Interviewer: The target is the PEP-utilising enzyme mobile domain-containing protein from Alcaligenaceae.

Its sequence: MTTDAEHDNADGAHAWRGTPAAGGHAQGVAFVARTPSEGLAMPPGGILVAPSTDPAWTPLFLRAGALVMEAGGYLSHGAIVAREFGIPAVVNVQGILRHIASGDMLEVDASRGTVRRVAAADSAAPDADQR

The starting minibinder: SKLSKKERERRLRERLEEKLEELVEQGEALDLSPAELRAWQEAAFYMAINLFKPGGDKELAKKAEKGLEEFVKGKVKFKDLREAAKYVFKVIDQ

The two are predicted to dock like this:
């Protein structure tokens, strides 16, 4: 029994565009953090989804598999760190925090500035956050 | 081909030193909880790993990774962020 994989079920929202900040491609589990403290629970390699960032976020950037930021530009702190350390990053991704939850599977094509929700299993991904 | 291995490692080490000093300055400007401090100390190791791995210096990256493993396992502990940054150099220089 499978949920319809071609049936994107996020109220029509399954892809977002922002500004390429550091090139590369990553696929992985989203971890939404609105503060650096919340991000401490992110496993290494997670795709960090955050509203905006400042230097307090630096440890999270360095362990992330990719960065997705709702605000910020090419010269924001997170973008600069991502370029220096080769971490795929997209910034200025308007609206993504309204549509993405921790545990969602994302594909980040940072060279093109796109973020997509991958049609994985419909089950929630509580294990990344609740266990 | 144009730079010896020793010269490439020296340049990467100098860049790491610059970036670790920036990391320490940034972290010391913050009021870090104990858990946050540990994350910042961990970041010092990731900084080295992320610089050396793309630079093709697998030996130095492995040393930094081993140091991180020992830190995560609790085999080493640091009183502040600067001590962690110094330890990163100690392990890559071994």
């Amino acid at each position: 029994m499978t949920t319809d994989a071609e049936h994107d079920n996020a109220d029509g929202a399954h892809a977002w565009r922002g500004t390429p900040a550091a090139g590369g491609h990553a696929q992985g589990v989203a971890f939404v953090a609105r503060t650096p403290s919340e991000g401490l629970a992110m496993p290494p390699g997670g795709i960090l989804v955050a509203p905006s960032t400042d230097p307090a976020w630096t440890p999270l950037f360095l362990r992330a598999g990719a960065l997705v930021m709702e605000a910020g530009g090419y010269l924001s702190h997170g973008a600069i760190v991502a370029r220096e350390f080769g971490i795929p990053a997209v910034v200025n991704v308007q609206g993504i925090l309204r549509h993405i939850a921790s545990g969602d599977m994302l594909e980040v094509d940072a060279s093109r500035g796109t973020v997509r929700r991958v049609a994985a299993a419909d089950s929630a991904a509580p294990d990344a956050d609740q266990r | 081909s144009k730079l010896s291995k020793k010269e490439r490692e020296r340049r990467l080490r100098e860049r790491l030193e610059e970036k670790l000093e920036e990391l320490v300055e940034q972290g010391e400007a913050l009021d870090l909880s104990p858990a946050e401090l540990r994350a910042w100390q961990e970041a010092a190791f990731y900084m080295a790993i992320n610089l050396f791995k793309p630079g093709g210096d697998k030996e130095l990256a492995k040393k930094a990774e081993k140091g991180l493993e020992e830190f995560v396992k609790g085999k080493v502990k640091f009183k502040d962020l600067r001590e962690a940054a110094k330890y990163v150099f100690k392990v890559i220089d071994q």

Designer: Every structure and outcome here is computed, with each effect judged by how a prediction model scores the interface and nothing measured in a lab.

Interviewer: The first step is Q26M, in the binder's first helix. What happens?

Designer: Q26 only grazes the target's P55, T58 and H77. The replacement ranks lower, so the starting design remains the incumbent. Methionine does settle against P55 and T58, so the contacts don't explain the decline.

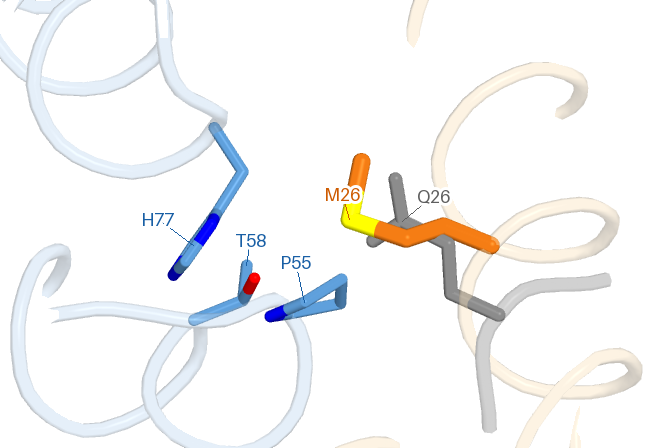
Q26M near target P55, T58 and H77, with the old side chain gray, the new one orange and the target's residues blue. Dashes in these pictures mark polar contacts in a single prediction; only those that persist from model to model count as bonds in the text.

Interviewer: What about E42S, in the second helix?

Designer: E42 lightly touches the target's R63. Serine is predicted to be very damaging, and the model can no longer place the binder reliably. The glutamate's negative charge may matter beside that arginine, even with little direct contact.

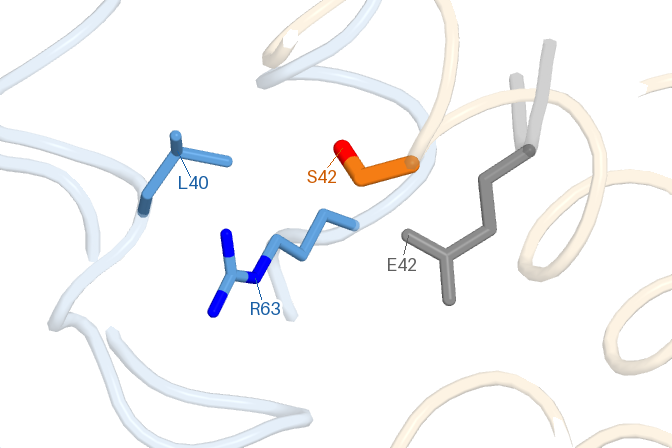
E42S with target L40 and R63.

Interviewer: Next, A35E and A43M together.

Designer: Both lie in the second helix, where A35 brushes the target's L40 and A43 rests against its P59. The pair ranks far lower, with no dependable binding arrangement. Methionine may crowd a spot sized for alanine, but the added charge could also be responsible.

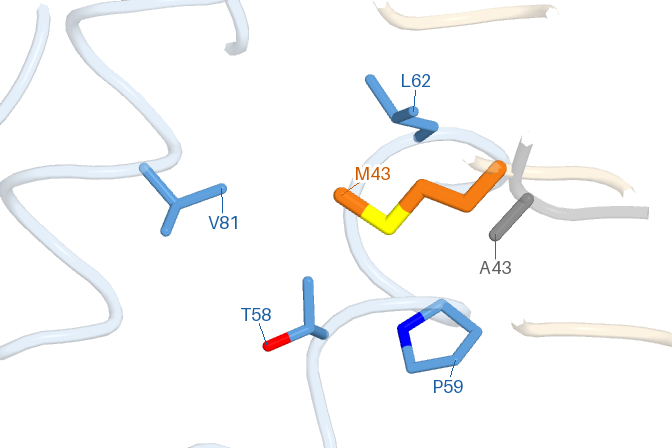
A43M with target T58, P59, L62 and V81.

Interviewer: How does L30V fare?

Designer: L30 sits in the loop between the first two helices, against the target's A56. Valine is predicted to bind much worse, and the complex becomes uncertain. It is also hydrophobic, but being shorter and branched near the backbone, it may miss A56 or disturb the loop.

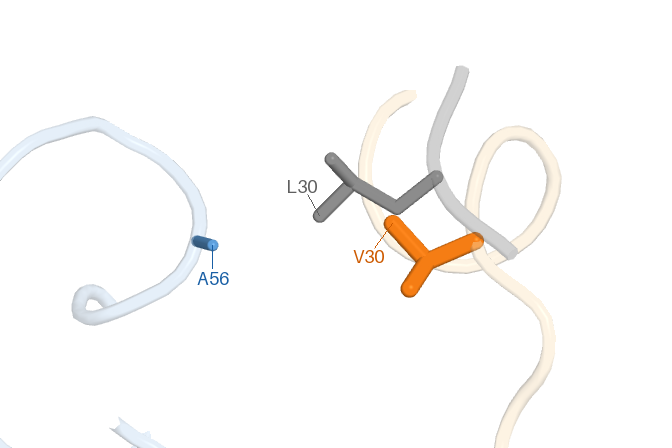
L30V beside target A56.

Interviewer: And two tryptophans in the second helix, M47W and N50W?

Designer: M47 lies against the target's L62 and F85. N50 also meets F85 and hydrogen-bonds to the backbone of L62. The variant is far inferior by the score and has no trustworthy placement. Two large rings probably overfill this area, though I can't separate their effects.

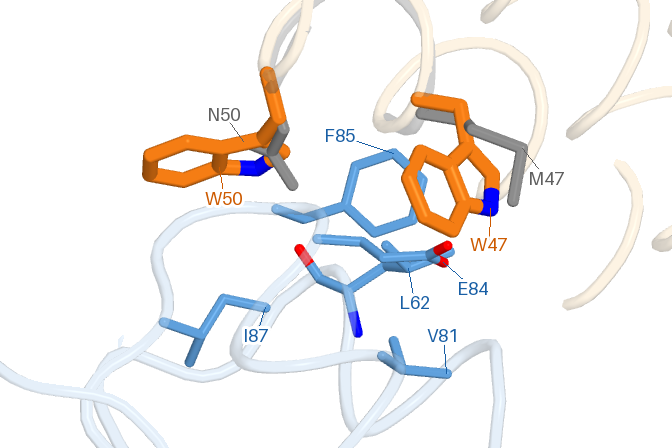
M47W and N50W laid onto the earlier design's pose, with target L62, V81, E84, F85 and I87.

Interviewer: Back at position 26, what does Q26L do?

Designer: It again removes the glutamine that skims the target's P55, T58 and H77. This is computed to be strongly unfavorable, with no clear docking position. Both hydrophobic replacements lose ground, which suggests that this site prefers glutamine's polar tip.

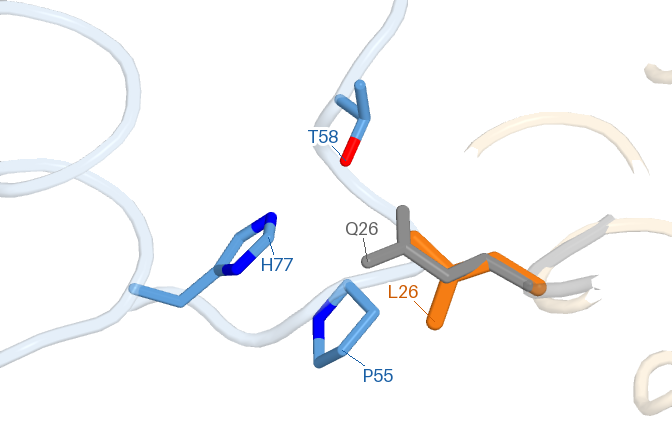
Q26L laid onto the earlier design's pose, with target P55, T58 and H77.

Interviewer: The next step combines E36V with Y46L.

Designer: In the second helix, E36 has faint contact with the target's S37 and L40, while Y46 leans on its L62 and R63. The pair is predicted to be tolerated, ranking about level, and the incumbent stays. V36 just reaches S37, L46 keeps both of the tyrosine's partners, and the binder's A39 now rests on target P59. An aromatic ring seems dispensable at 46, at least in this combination.

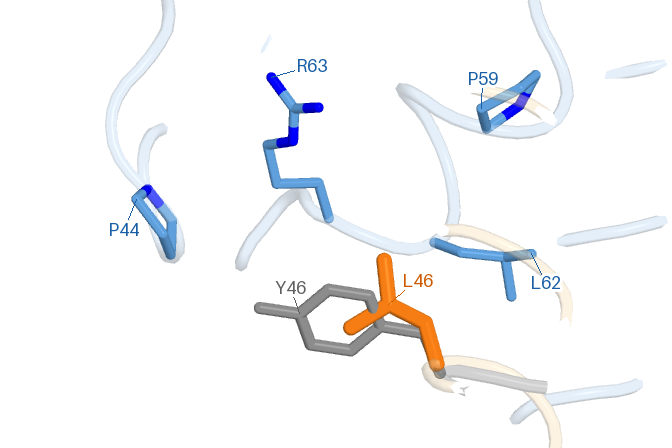
Y46L with target P44, P59, L62 and R63.

Interviewer: What comes of W40L?

Designer: W40, in the second helix, spreads across the target's P55, A56, T58 and P59. Leucine ranks far lower and leaves the binder's position unresolved. Flat aromatic rings stack well on prolines, and a smaller aliphatic side chain probably can't cover the same surface.

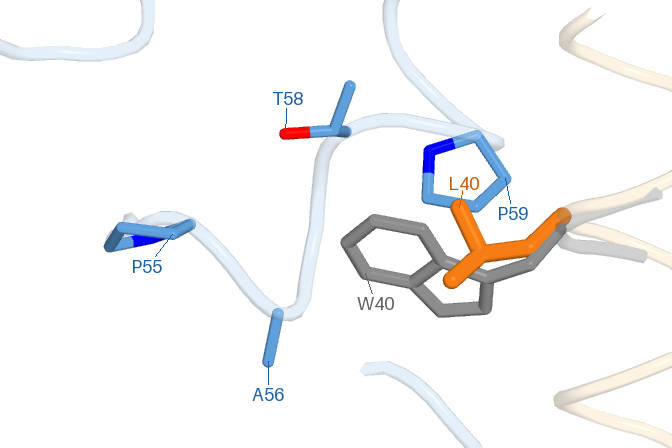
W40L laid onto the earlier design's pose, with target P55, A56, T58 and P59.

Interviewer: And R15K, in the first helix?

Designer: R15 makes only glancing contact with the target's E84. The ranking is essentially unchanged, so the arginine stays. Lysine touches E84 just as lightly and carries the same charge, which likely explains the tie.

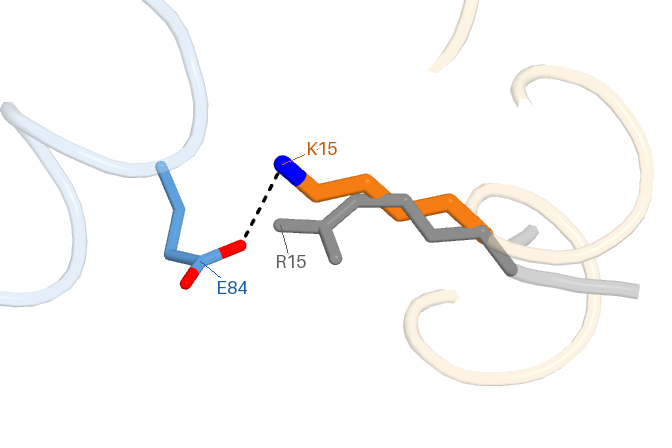
R15K near target E84.

Interviewer: How about M47N with L51R?

Designer: These are second-helix positions, with M47 against the target's L62 and F85, and L51 at the fringe of F85. The variant is predicted to bind worse, and its placement is unreliable. Polar and charged groups plausibly suit that hydrophobic patch poorly, but either replacement could be the cause.

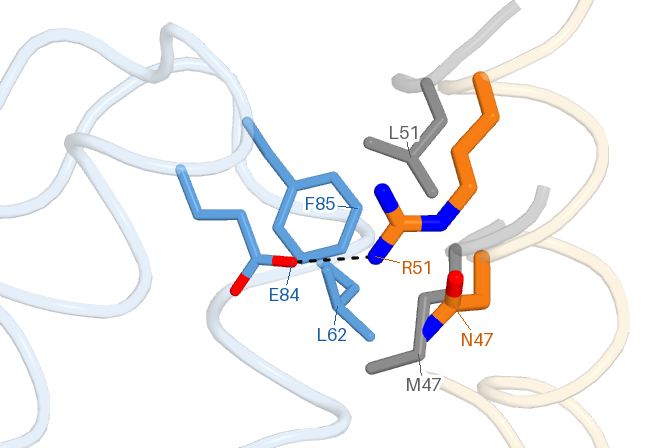
M47N and L51R with target L62, E84 and F85.

Interviewer: What if position 40 becomes polar, with W40Q?

Designer: That gives up the ring covering the target's P55, A56, T58 and P59. It is predicted to be severely damaging, and no convincing complex emerges. Since leucine does badly too, I infer that the site needs tryptophan's breadth as well as its hydrophobicity.

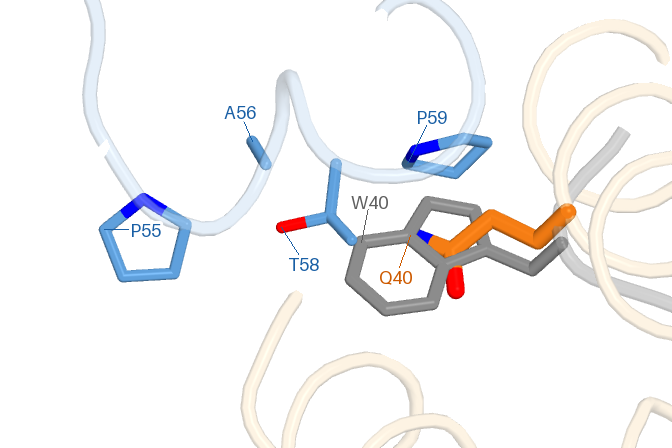
W40Q with target P55, A56, T58 and P59.

Interviewer: Now K19H, in the first helix.

Designer: K19 lies along the target's E84 and F85 and forms a salt bridge with E84. Histidine ranks higher, and this design becomes the incumbent. H19 keeps both neighbors, with a hydrogen bond to E84 in place of the salt bridge. Elsewhere, the binder's E36 gains a hydrogen bond to target S37. A compact polar ring may suit adjacent acidic and aromatic residues better than a flexible lysine does.

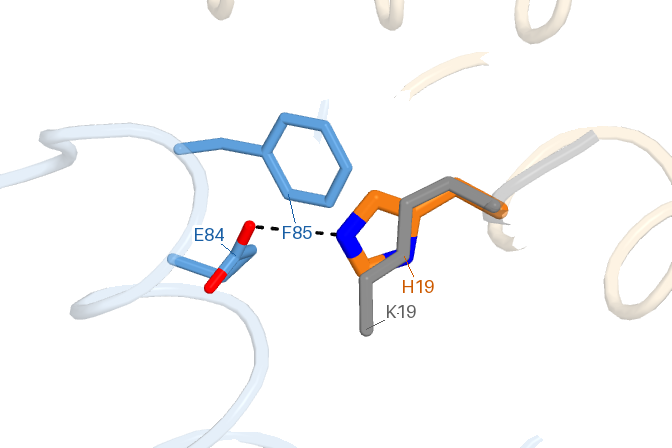
K19H with target E84 and F85.

Interviewer: With H19 in place, what does A39L do?

Designer: A39, in the second helix, scarcely reaches the target's L40 and P59. Leucine is computed to be favorable and is carried forward. It nestles against L40, P59 and L60, apparently filling hydrophobic space that alanine leaves open. The binder's E36 also comes to rest on target L40, while its N50 loses the hydrogen bond to the backbone of target L62.

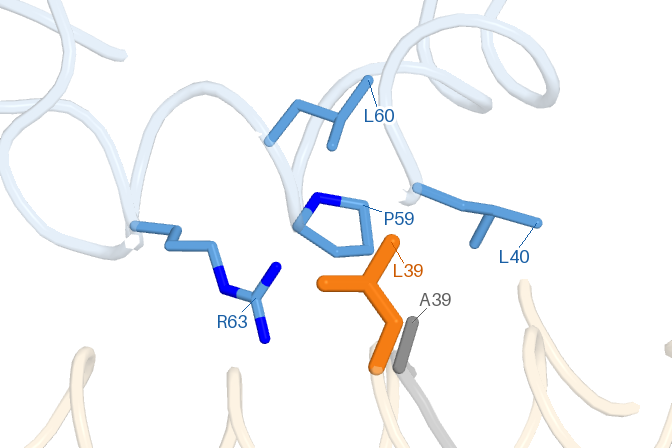
A39L with target L40, P59, L60 and R63.

Interviewer: Then E25K and Y46R together?

Designer: E25, in the first helix, has no consistent contact with the target, and Y46 lies against the target's L62 and R63. The pair is superior by the score, so both join H19 and L39 in the incumbent. K25 also stays clear of the target, and R46 keeps the tyrosine's partners, presumably through its long hydrocarbon stem. The contacts don't explain the gain, and neither replacement can take the credit alone.

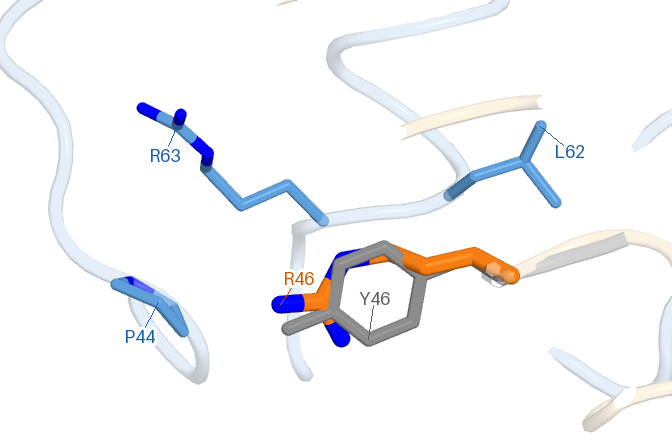
Y46R with target P44, L62 and R63.

Interviewer: What is the effect of N50G?

Designer: In the incumbent, N50 sits against the target's F85. Glycine is predicted to bind worse and is not kept. Only a trace of the F85 contact remains, and glycine's flexibility may also loosen the second helix.

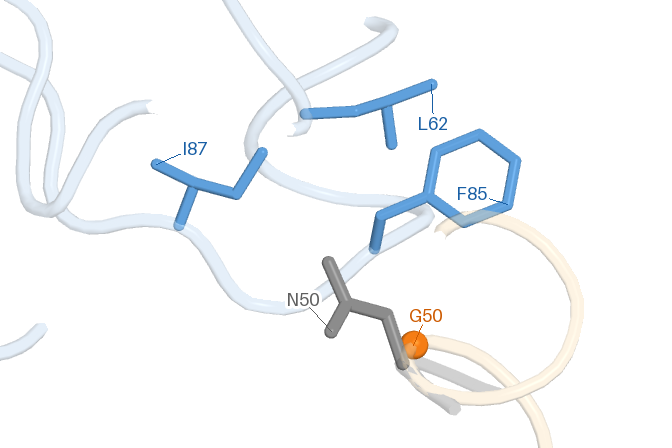
N50G with target L62, F85 and I87.

Interviewer: And a charge reversal in the third helix, E70R?

Designer: E70 makes no lasting contact with the target. The replacement is computed to be neutral, leaving the incumbent as it is. Arginine finds no partner either, so this position is probably too remote for its charge to matter much.

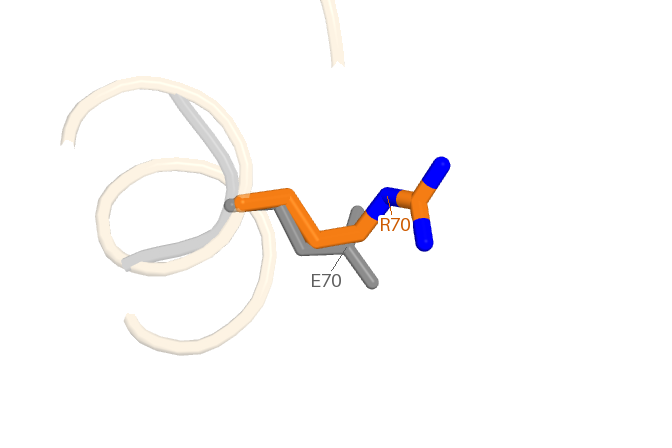
E70R, with no target residue close enough to be drawn.

Interviewer: What happens with R46A?

Designer: R46 runs alongside the target's L62 and R63. Alanine ranks lower, so the arginine stays. A46 still meets L62 but loses R63. Tyrosine, leucine and arginine all reach both, which suggests that length matters here.

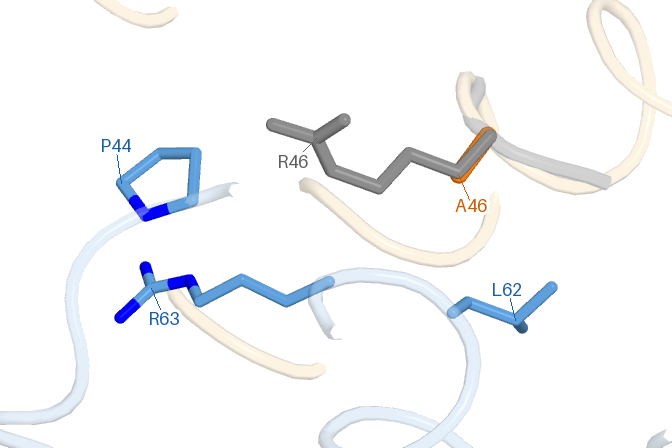
R46A with target P44, L62 and R63.

Interviewer: And L23S paired with R46V?

Designer: L23, in the first helix, brushes the target's T58, while R46 spans its L62 and R63. The combination is computed to be highly unfavorable. S23 has no regular target contact, and V46, like alanine, holds only L62. That fits a need for reach at 46, but losing the leucine at 23 may contribute too.

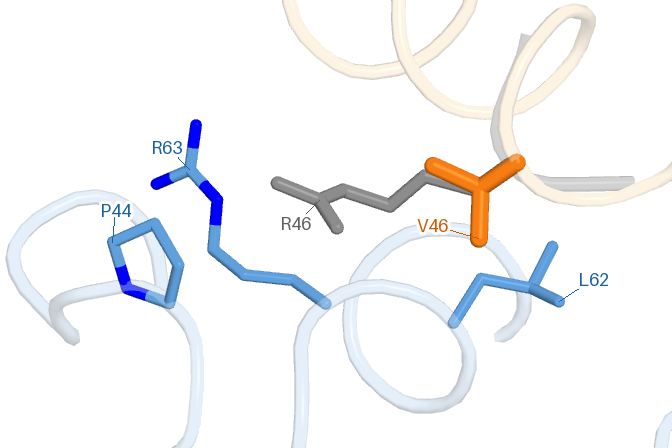
R46V with target P44, L62 and R63.

Interviewer: What about H19K with N50Q?

Designer: H19 hydrogen-bonds to the target's E84 and lies against both E84 and F85, while N50 also meets F85. The pair is inferior by the score, and the incumbent stands. K19 restores the salt bridge to E84 but no longer rests on F85, whereas Q50 keeps that contact. This agrees with the earlier preference for histidine, although glutamine may share the blame.

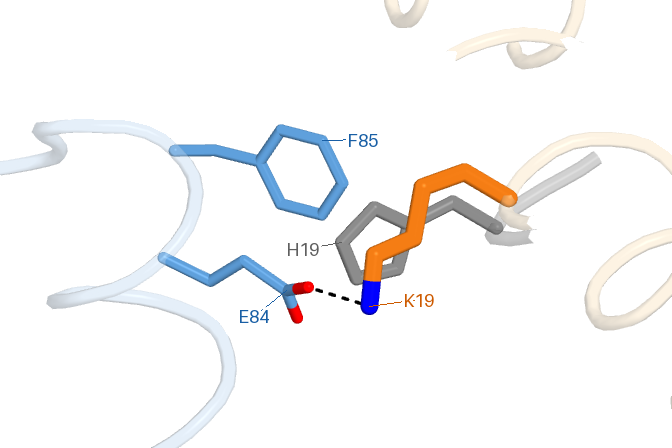
H19K with target E84 and F85.

Interviewer: Which design is best overall?

Designer: The one carrying K19H, E25K, A39L and Y46R. It ranks far higher than the start, and its interface is predicted with confidence.

Its sequence: SKLSKKERERRLRERLEEHLEELVKQGEALDLSPAELRLWQEAAFRMAINLFKPGGDKELAKKAEKGLEEFVKGKVKFKDLREAAKYVFKVIDQ

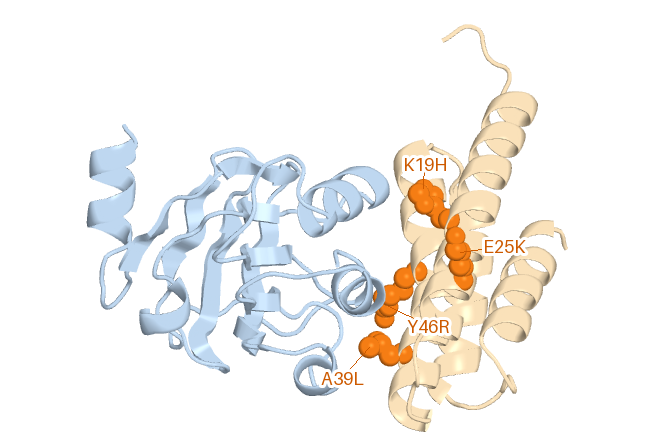
The whole final complex, with the target pale blue, the binder pale orange and the side chains that differ from the start as orange spheres.

Interviewer: So what does this target want from a binder?

Designer: The predictions favor a second helix that covers the target's hydrophobic surface with well-sized side chains. At one end, they favor the binder's broad W40 over target A56 and P59, a leucine at 39 against target L40, P59 and L60, and the loop's L30 on target A56. The small A43 also sits on target P59. Further along, binder position 46 appears to need enough length to reach both L62 and R63 of the target. The binder's M47, N50 and L51 gather around target F85, with M47 also meeting L62.

Around that core, the favored design has polar partners. The binder's H19 hydrogen-bonds to target E84 while touching F85, and its E36 hydrogen-bonds to target S37. Salt bridges join binder R15 to target E84 and binder E42 to target R63, though lysine does about as well at 15 in the starting design.

On the binder, the predictions argue against shrinking L30, W40 or R46, trading E42 for serine, putting glycine at 50, or placing methionine or leucine at 26. With less certainty, because those replacements come in pairs, they also disfavor extra bulk at 43, tryptophans at 47 and 50, and polar side chains at 47 and 51.